User: The target is an HTH-type FeoC domain-containing transcriptional regulator from Pararhodospirillum: MILQRLKTTLRTRREASLGDLSREMEAAPEAVETMLDHWIARGQVEKRAPACSKSGCSCGKKTDGALYVWTGT
The starting design is a 79-residue minibinder: SPEEIIEELINDILEKLLNPYFEIVMRIKRSVERILRRELGLPPRIIERIADRAERRLIRIWKILKRRIKRILYRALRN

Predicted complex (target, then binder):
């Protein structure tokens, strides 16, 4: 099922951006965020700020959104 | 701790509900895309925009439902 695919993907990669996961799941970023939020609440995933989060940072290096890290076992 | 056990059970139930809810959301999105393309002949960019908006709305509804279901289950299981 799609939930297990996403969980396995993130566990395997250890970390992935929202954009990477959205493209892999072929789902809107908001849908992926909702699935990830379930595991964040359980302490299995950590959400981290995008790589370029400072005000005025517009260097053409756009991040694919927040970084999600698998912190469970 | 009884509170931790209850919370984990609720989270397991919610995870089992999330999967079929998301499957329904994706089916609705695909149906909307098909209708807009075949019946109205809209350009792909417009179809995608409308379908994504529908998806986001349905996901927002899930967030409201999840909060209410969690509260109901917690009250039922705590007693």
């Amino acid at each position: 099922m799609i939930l297990q695919r996403l969980k396995t993907t993130l566990r395997t990669r250890r970390e992935a951006s929202l954009g990477d996961l959205s493209r892999e799941m072929e789902a809107a970023p908001e849908a992926v965020e909702t699935m990830l939020d379930h595991w964040i609440a359980r302490g299995q995933v950590e959400k981290r700020a995008p790589a370029c989060s400072k005000s005025g940072c517009s260097c053409g290096k756009k991040t694919d959104g927040a970084l999600y890290v698998w912190t469970g076992t | 701790s009884p509170e931790e056990i209850i919370e984990e059970l609720i989270n397991d139930i919610l995870e089992k509900l999330l999967n079929p809810y998301f499957e329904i959301v994706m089916r609705i999105k695909r149906s909307v895309e098909r209708i807009l393309r075949r019946e109205l002949g809209l350009p792909p960019r417009i179809i995608e925009r409308i379908a994504d908006r529908a998806e986001r709305r349905l996901i927002r509804i899930w967030k409201i439902l999840k909060r209410r279901i969690k509260r109901i289950l917690y009250r039922a299981l705590r007693n």
Where is the site?

Expert: It spans the target's first four residues and K7, M25 through A28, and the helical residues E30, A31, T34, M35, H38, W39, A41 and R42. All structures and outcomes here are computed, not measured. The starting design has no reliable pose and is our first reference, the best design so far, on which each candidate is built.

User: Claim: R56->A makes a better predicted binder than the reference. Agree or disagree?

Expert: Disagree; it's about equal. With or without this arginine in binder helix 2, there is no dependable pose to interpret.

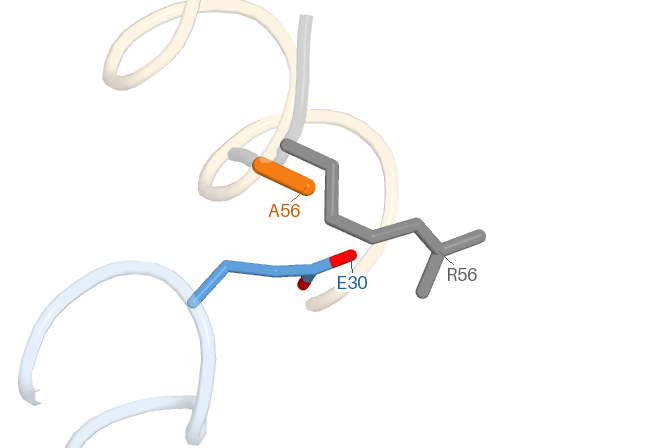
R56->A is shown near target E30, with the old side chain gray, the new one orange and target residues blue. Only one of the repeated predictions is pictured each time, with dashes for its possible hydrogen bonds; some don't hold up in repeat predictions, and the text doesn't count them.

User: Would D12->N/F22->I disrupt binding?

Expert: No, predicted binding looks undisturbed. Helix 1 loses a charge and an aromatic ring, the pose remains uncertain, and the reference stays.

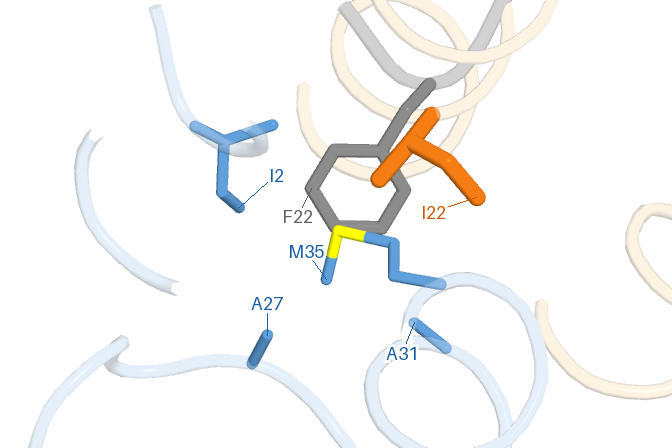
F22->I is shown with target I2, A27, A31 and M35.

User: Briefly: N11->L/E33->I and binding?

Expert: The pair improves it in the prediction and becomes the reference. A defined pose appears, with binder L11 resting against target H38, A41 and R42 and making a backbone hydrogen bond to H38. I33, also in helix 1, has no lasting contact. Leucine plausibly supplies a hydrophobic anchor, though neither substitution is tested alone.

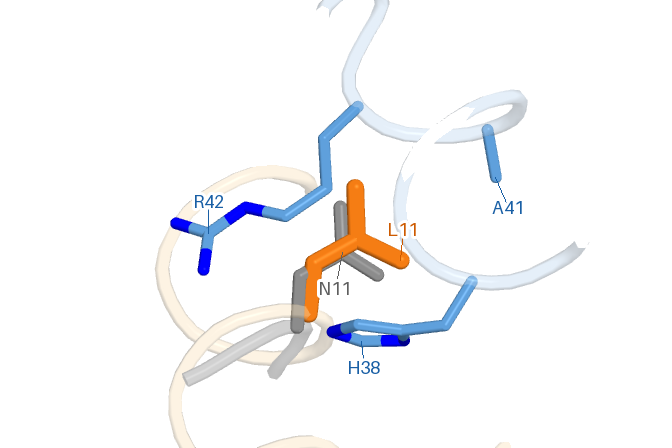
N11->L is shown with target H38, A41 and R42.

User: Is the interaction likely to be reinforced by L11->D?

Expert: No, it is predicted to be undermined. The pose becomes uncertain, suggesting that a short, charged side chain cannot replace leucine against target H38, A41 and R42, despite the arginine's positive charge.

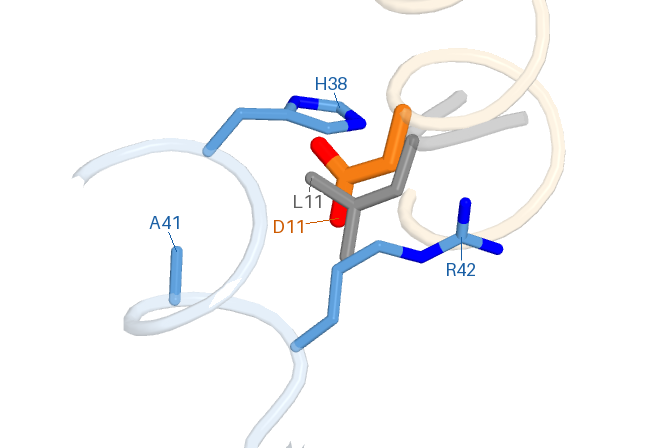
L11->D is shown with target H38, A41 and R42.

User: Determine whether binding rises after E55->D.

Expert: No, predicted binding falls sharply. E55, in binder helix 2, touches target A28 and hydrogen-bonds to its backbone. Aspartate keeps the charge but gives no reliable pose, probably because it is one carbon too short.

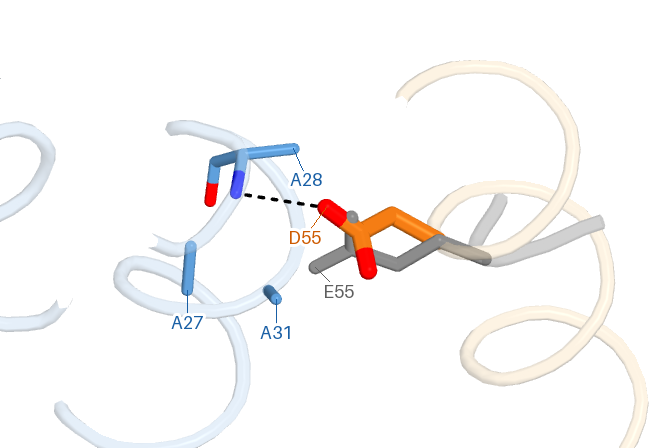
E55->D is shown with target A27, A28 and A31.

User: Classify N19->E/E23->D as affinity-enhancing, affinity-reducing or neutral.

Expert: Strongly affinity-enhancing, as modelled, so this is the new reference. In helix 1, E19 still lies against target L3 but loses asparagine's hydrogen bond to the M1 backbone. Binder D23 keeps the bonds to the backbone of target M1 and I2. Binder E15 gains a salt bridge to target K7 and a hydrogen bond to W39. The helix may sit better, but neither substitution can take sole credit.

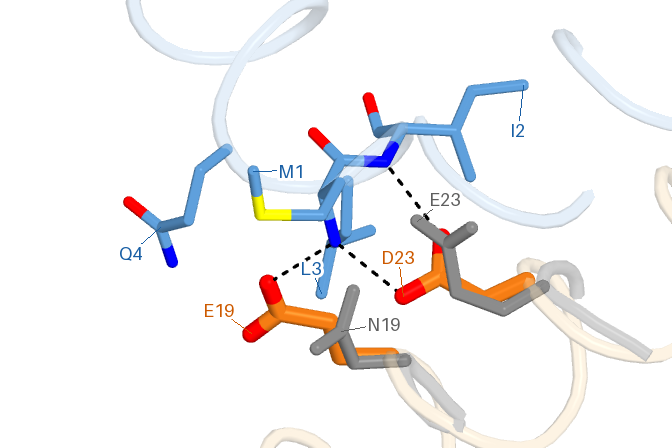
N19->E/E23->D is shown with target M1, I2, L3 and Q4.

User: Claim: D12->P/D23->G binds better than the reference. Agree or disagree?

Expert: Disagree; it is predicted to bind far worse. No clear pose remains without binder D12, which pairs with target R42, and D23, which holds the target's first two residues. Proline and glycine also tend to destabilize helices, so helix 1 itself may suffer.

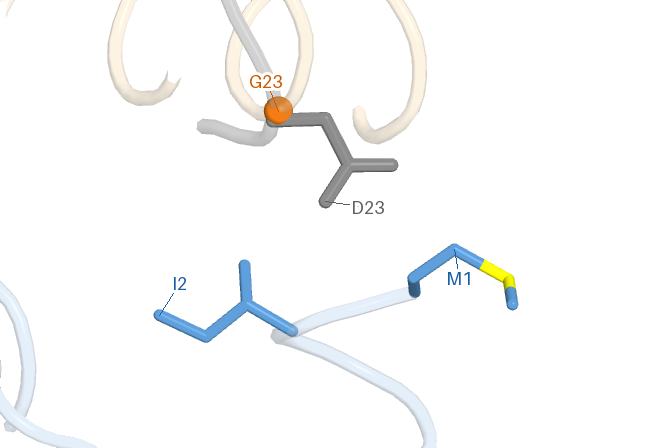
D23->G is laid onto the earlier design's pose beside target M1 and I2.

User: Would E15->N/E19->Y disrupt binding?

Expert: Yes, predicted binding is severely disrupted, and the pose is uncertain. E15, in helix 1, forms salt bridges with target K7 and R42 and hydrogen bonds with H38 and W39. Short, neutral asparagine probably cannot sustain that network, and tyrosine may fit poorly beside target L3.

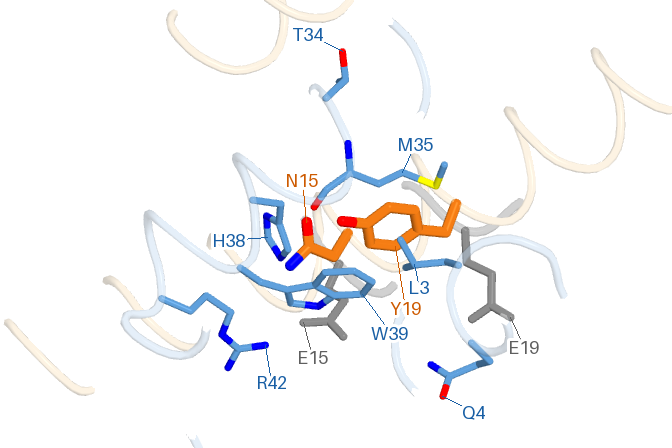
E15->N/E19->Y is laid onto the earlier design's pose near target L3, H38, W39 and R42.

User: Briefly: D12->Q/I59->L and binding?

Expert: The pair greatly impairs predicted binding, leaving no dependable pose. Glutamine cannot form aspartate's salt bridge to target R42, while leucine reshapes the helix 2 side chain that meets target E30 and A31. Either could be responsible.

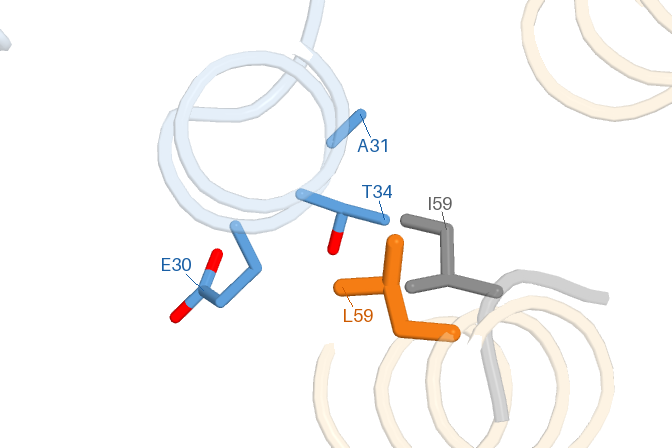
I59->L is shown with target E30, A31 and T34.

User: Is E55->S likely to reinforce the interaction?

Expert: No, it is expected to undermine it badly. Like aspartate, serine leaves the pose unresolved, supporting the idea that reaching the backbone of target A28 takes glutamate's length.

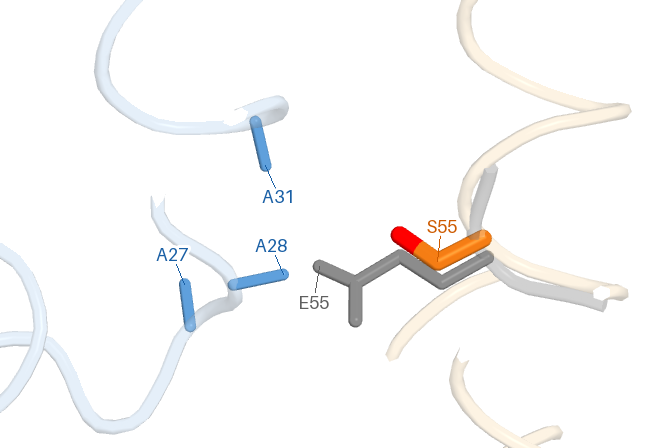
E55->S is laid onto the earlier design's pose near target A27, A28 and A31.

User: Determine whether binding rises after E15->Q/D23->F.

Expert: No, computed binding falls steeply. Binder Q15 touches target L3 and still bonds to H38, but loses both salt bridges and the W39 bond. Binder F23 makes no steady contact, and L11 and L18 lose some packing. New links from binder E19 to the target's I2 and L3 backbone, and from binder K66 to target D37, apparently cannot compensate.

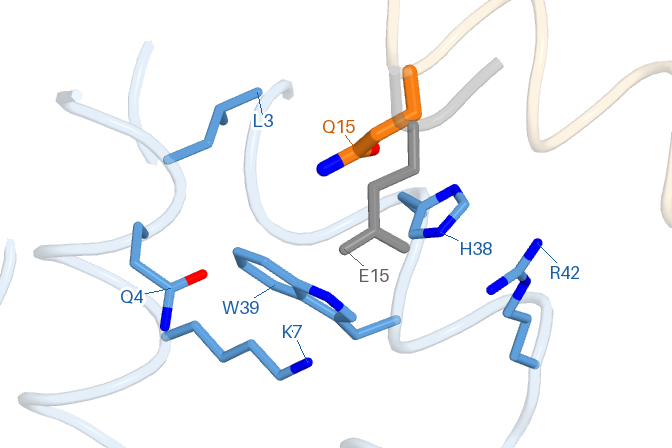
E15->Q is shown with target L3, K7, H38, W39 and R42.

User: Is L11->Q/E19->D affinity-enhancing, affinity-reducing or neutral?

Expert: Strongly affinity-reducing, by prediction. Of leucine's three target partners, Q11 keeps only R42. Binder D19 adds contact with target M1 and a bond to the L3 backbone. Losing the hydrophobic anchor is a plausible cause, though D19 may contribute.

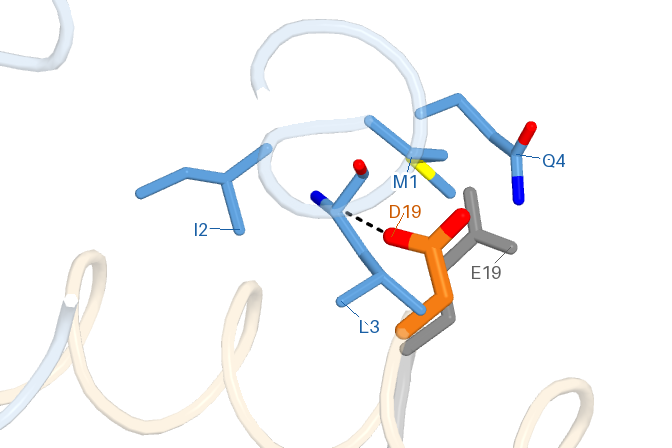
E19->D is shown with target M1, I2, L3 and Q4.

User: Claim: I59->V binds better than the reference. Agree or disagree?

Expert: Agree, it is predicted to bind better and becomes the reference. Valine still meets target E30 and A31, and its smaller size may let the binder settle differently. Binder K29 gains a bond to the backbone of target E26, and binder E55 now touches target A27. In exchange, binder L11 loses its backbone bond, and E15 its links to target K7 and W39.

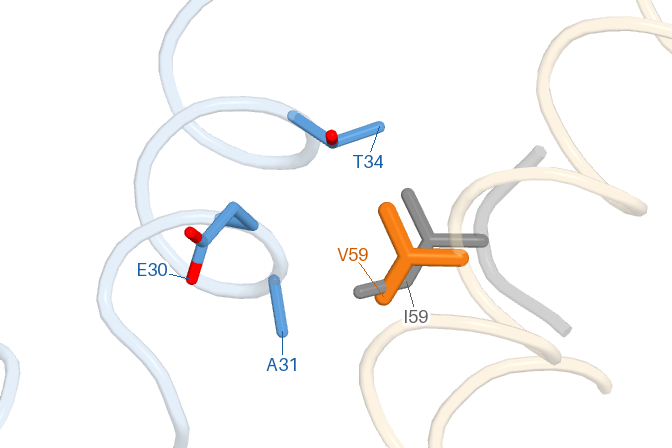
I59->V is shown with target E30, A31 and T34.

User: Would E8->S/E19->D disrupt binding?

Expert: Yes, modelled binding is heavily disrupted. E8, in helix 1, forms a salt bridge with target R42, which serine only grazes. Binder D19 again adds contacts with target M1 and L3. Binder E15 regains target K7 but loses its H38 hydrogen bond, and the recent gains at binder K29 and E55 vanish. The lost bridge may matter, but it is not isolated.

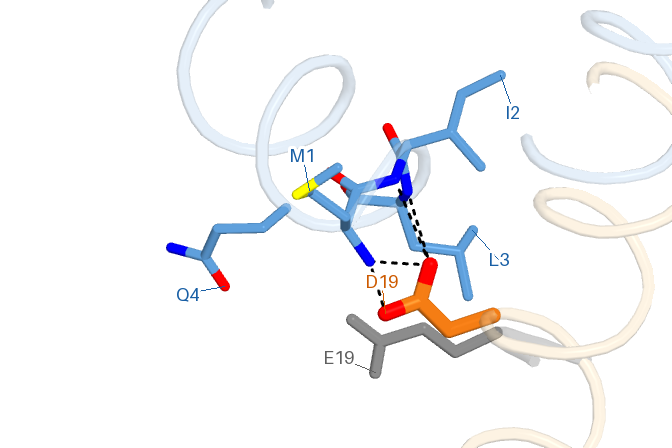
E19->D is shown beside target M1, I2, L3 and Q4.

User: Briefly: L9->T and binding?

Expert: No appreciable effect is predicted, and the reference stays. Neither side chain at this helix 1 position steadily touches the target.

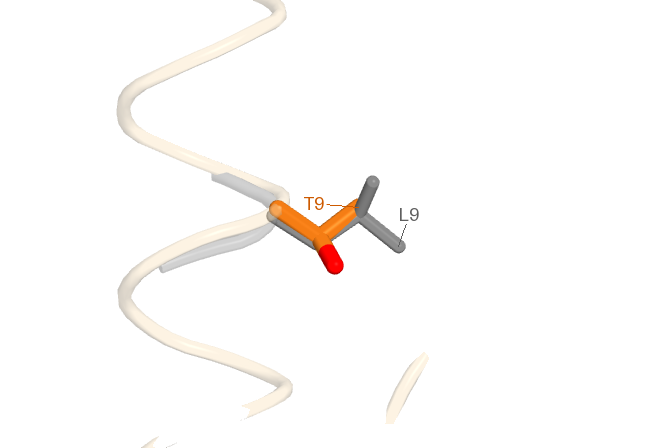
L9->T is shown with no target residue close enough to draw.

User: Is the interaction likely to be reinforced by E19->L?

Expert: No, it is predicted to be greatly undermined, with no reliable pose. Binder E19 simply rests against target L3, which leucine might seem to suit, so the contacts don't explain this result.

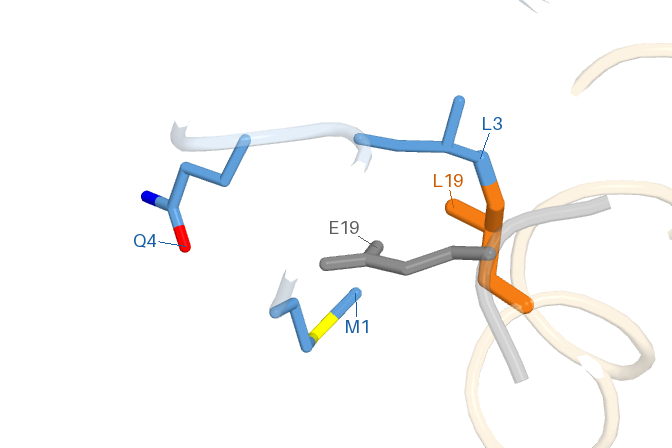
E19->L is shown with target M1, L3 and Q4.

User: Determine whether binding rises after L18->K.

Expert: No, predicted binding falls. L18, in helix 1, lies against target L3 and H38. Lysine keeps L3, trades H38 for M35, bonds to the T34 and M35 backbone and pairs with target D37. Amid other shifts, binder L11 loses target A41 and R42, so the new polar contacts may come at the anchor's expense.

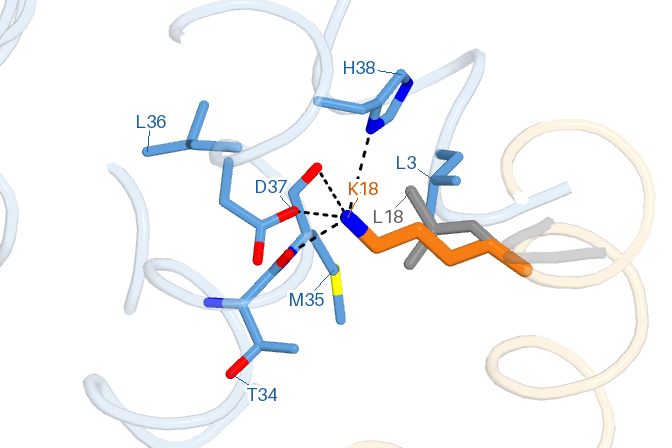
L18->K is shown with target L3, T34, M35, D37 and H38.

User: Which design is best overall?

Expert: The one carrying N11->L/N19->E/E23->D/E33->I/I59->V, which has a confidently modelled interface and is predicted to bind far better than the start: SPEEIIEELILDILEKLLEPYFDIVMRIKRSVIRILRRELGLPPRIIERIADRAERRLVRIWKILKRRIKRILYRALRN

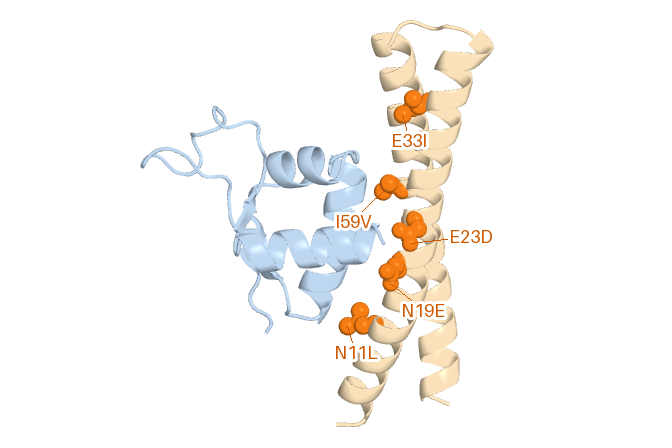
The final complex is shown with the target pale blue, the binder pale orange and side chains that differ from the start as orange spheres.

User: What does this target want from a binder?

Expert: On helix 1, the predictions favor leucines at 11 and 18 around target H38, with acidic residues at 8, 12 and 15 near target R42. They favor glutamate at 19 beside target L3 and aspartate at 23 for the backbone of target M1 and I2. Evidence for 8, 12, 15 and 23 comes only from paired substitutions. Binder F22 and M26 add nonpolar packing. On helix 2, the predictions favor glutamate at 55, reaching the backbone of target A28, and compact valine at 59 against target E30 and A31.

They argue against polar residues at 11, lysine at 18, leucine at 19 and shorter side chains at 55, and against adding polar contacts at the cost of existing packing.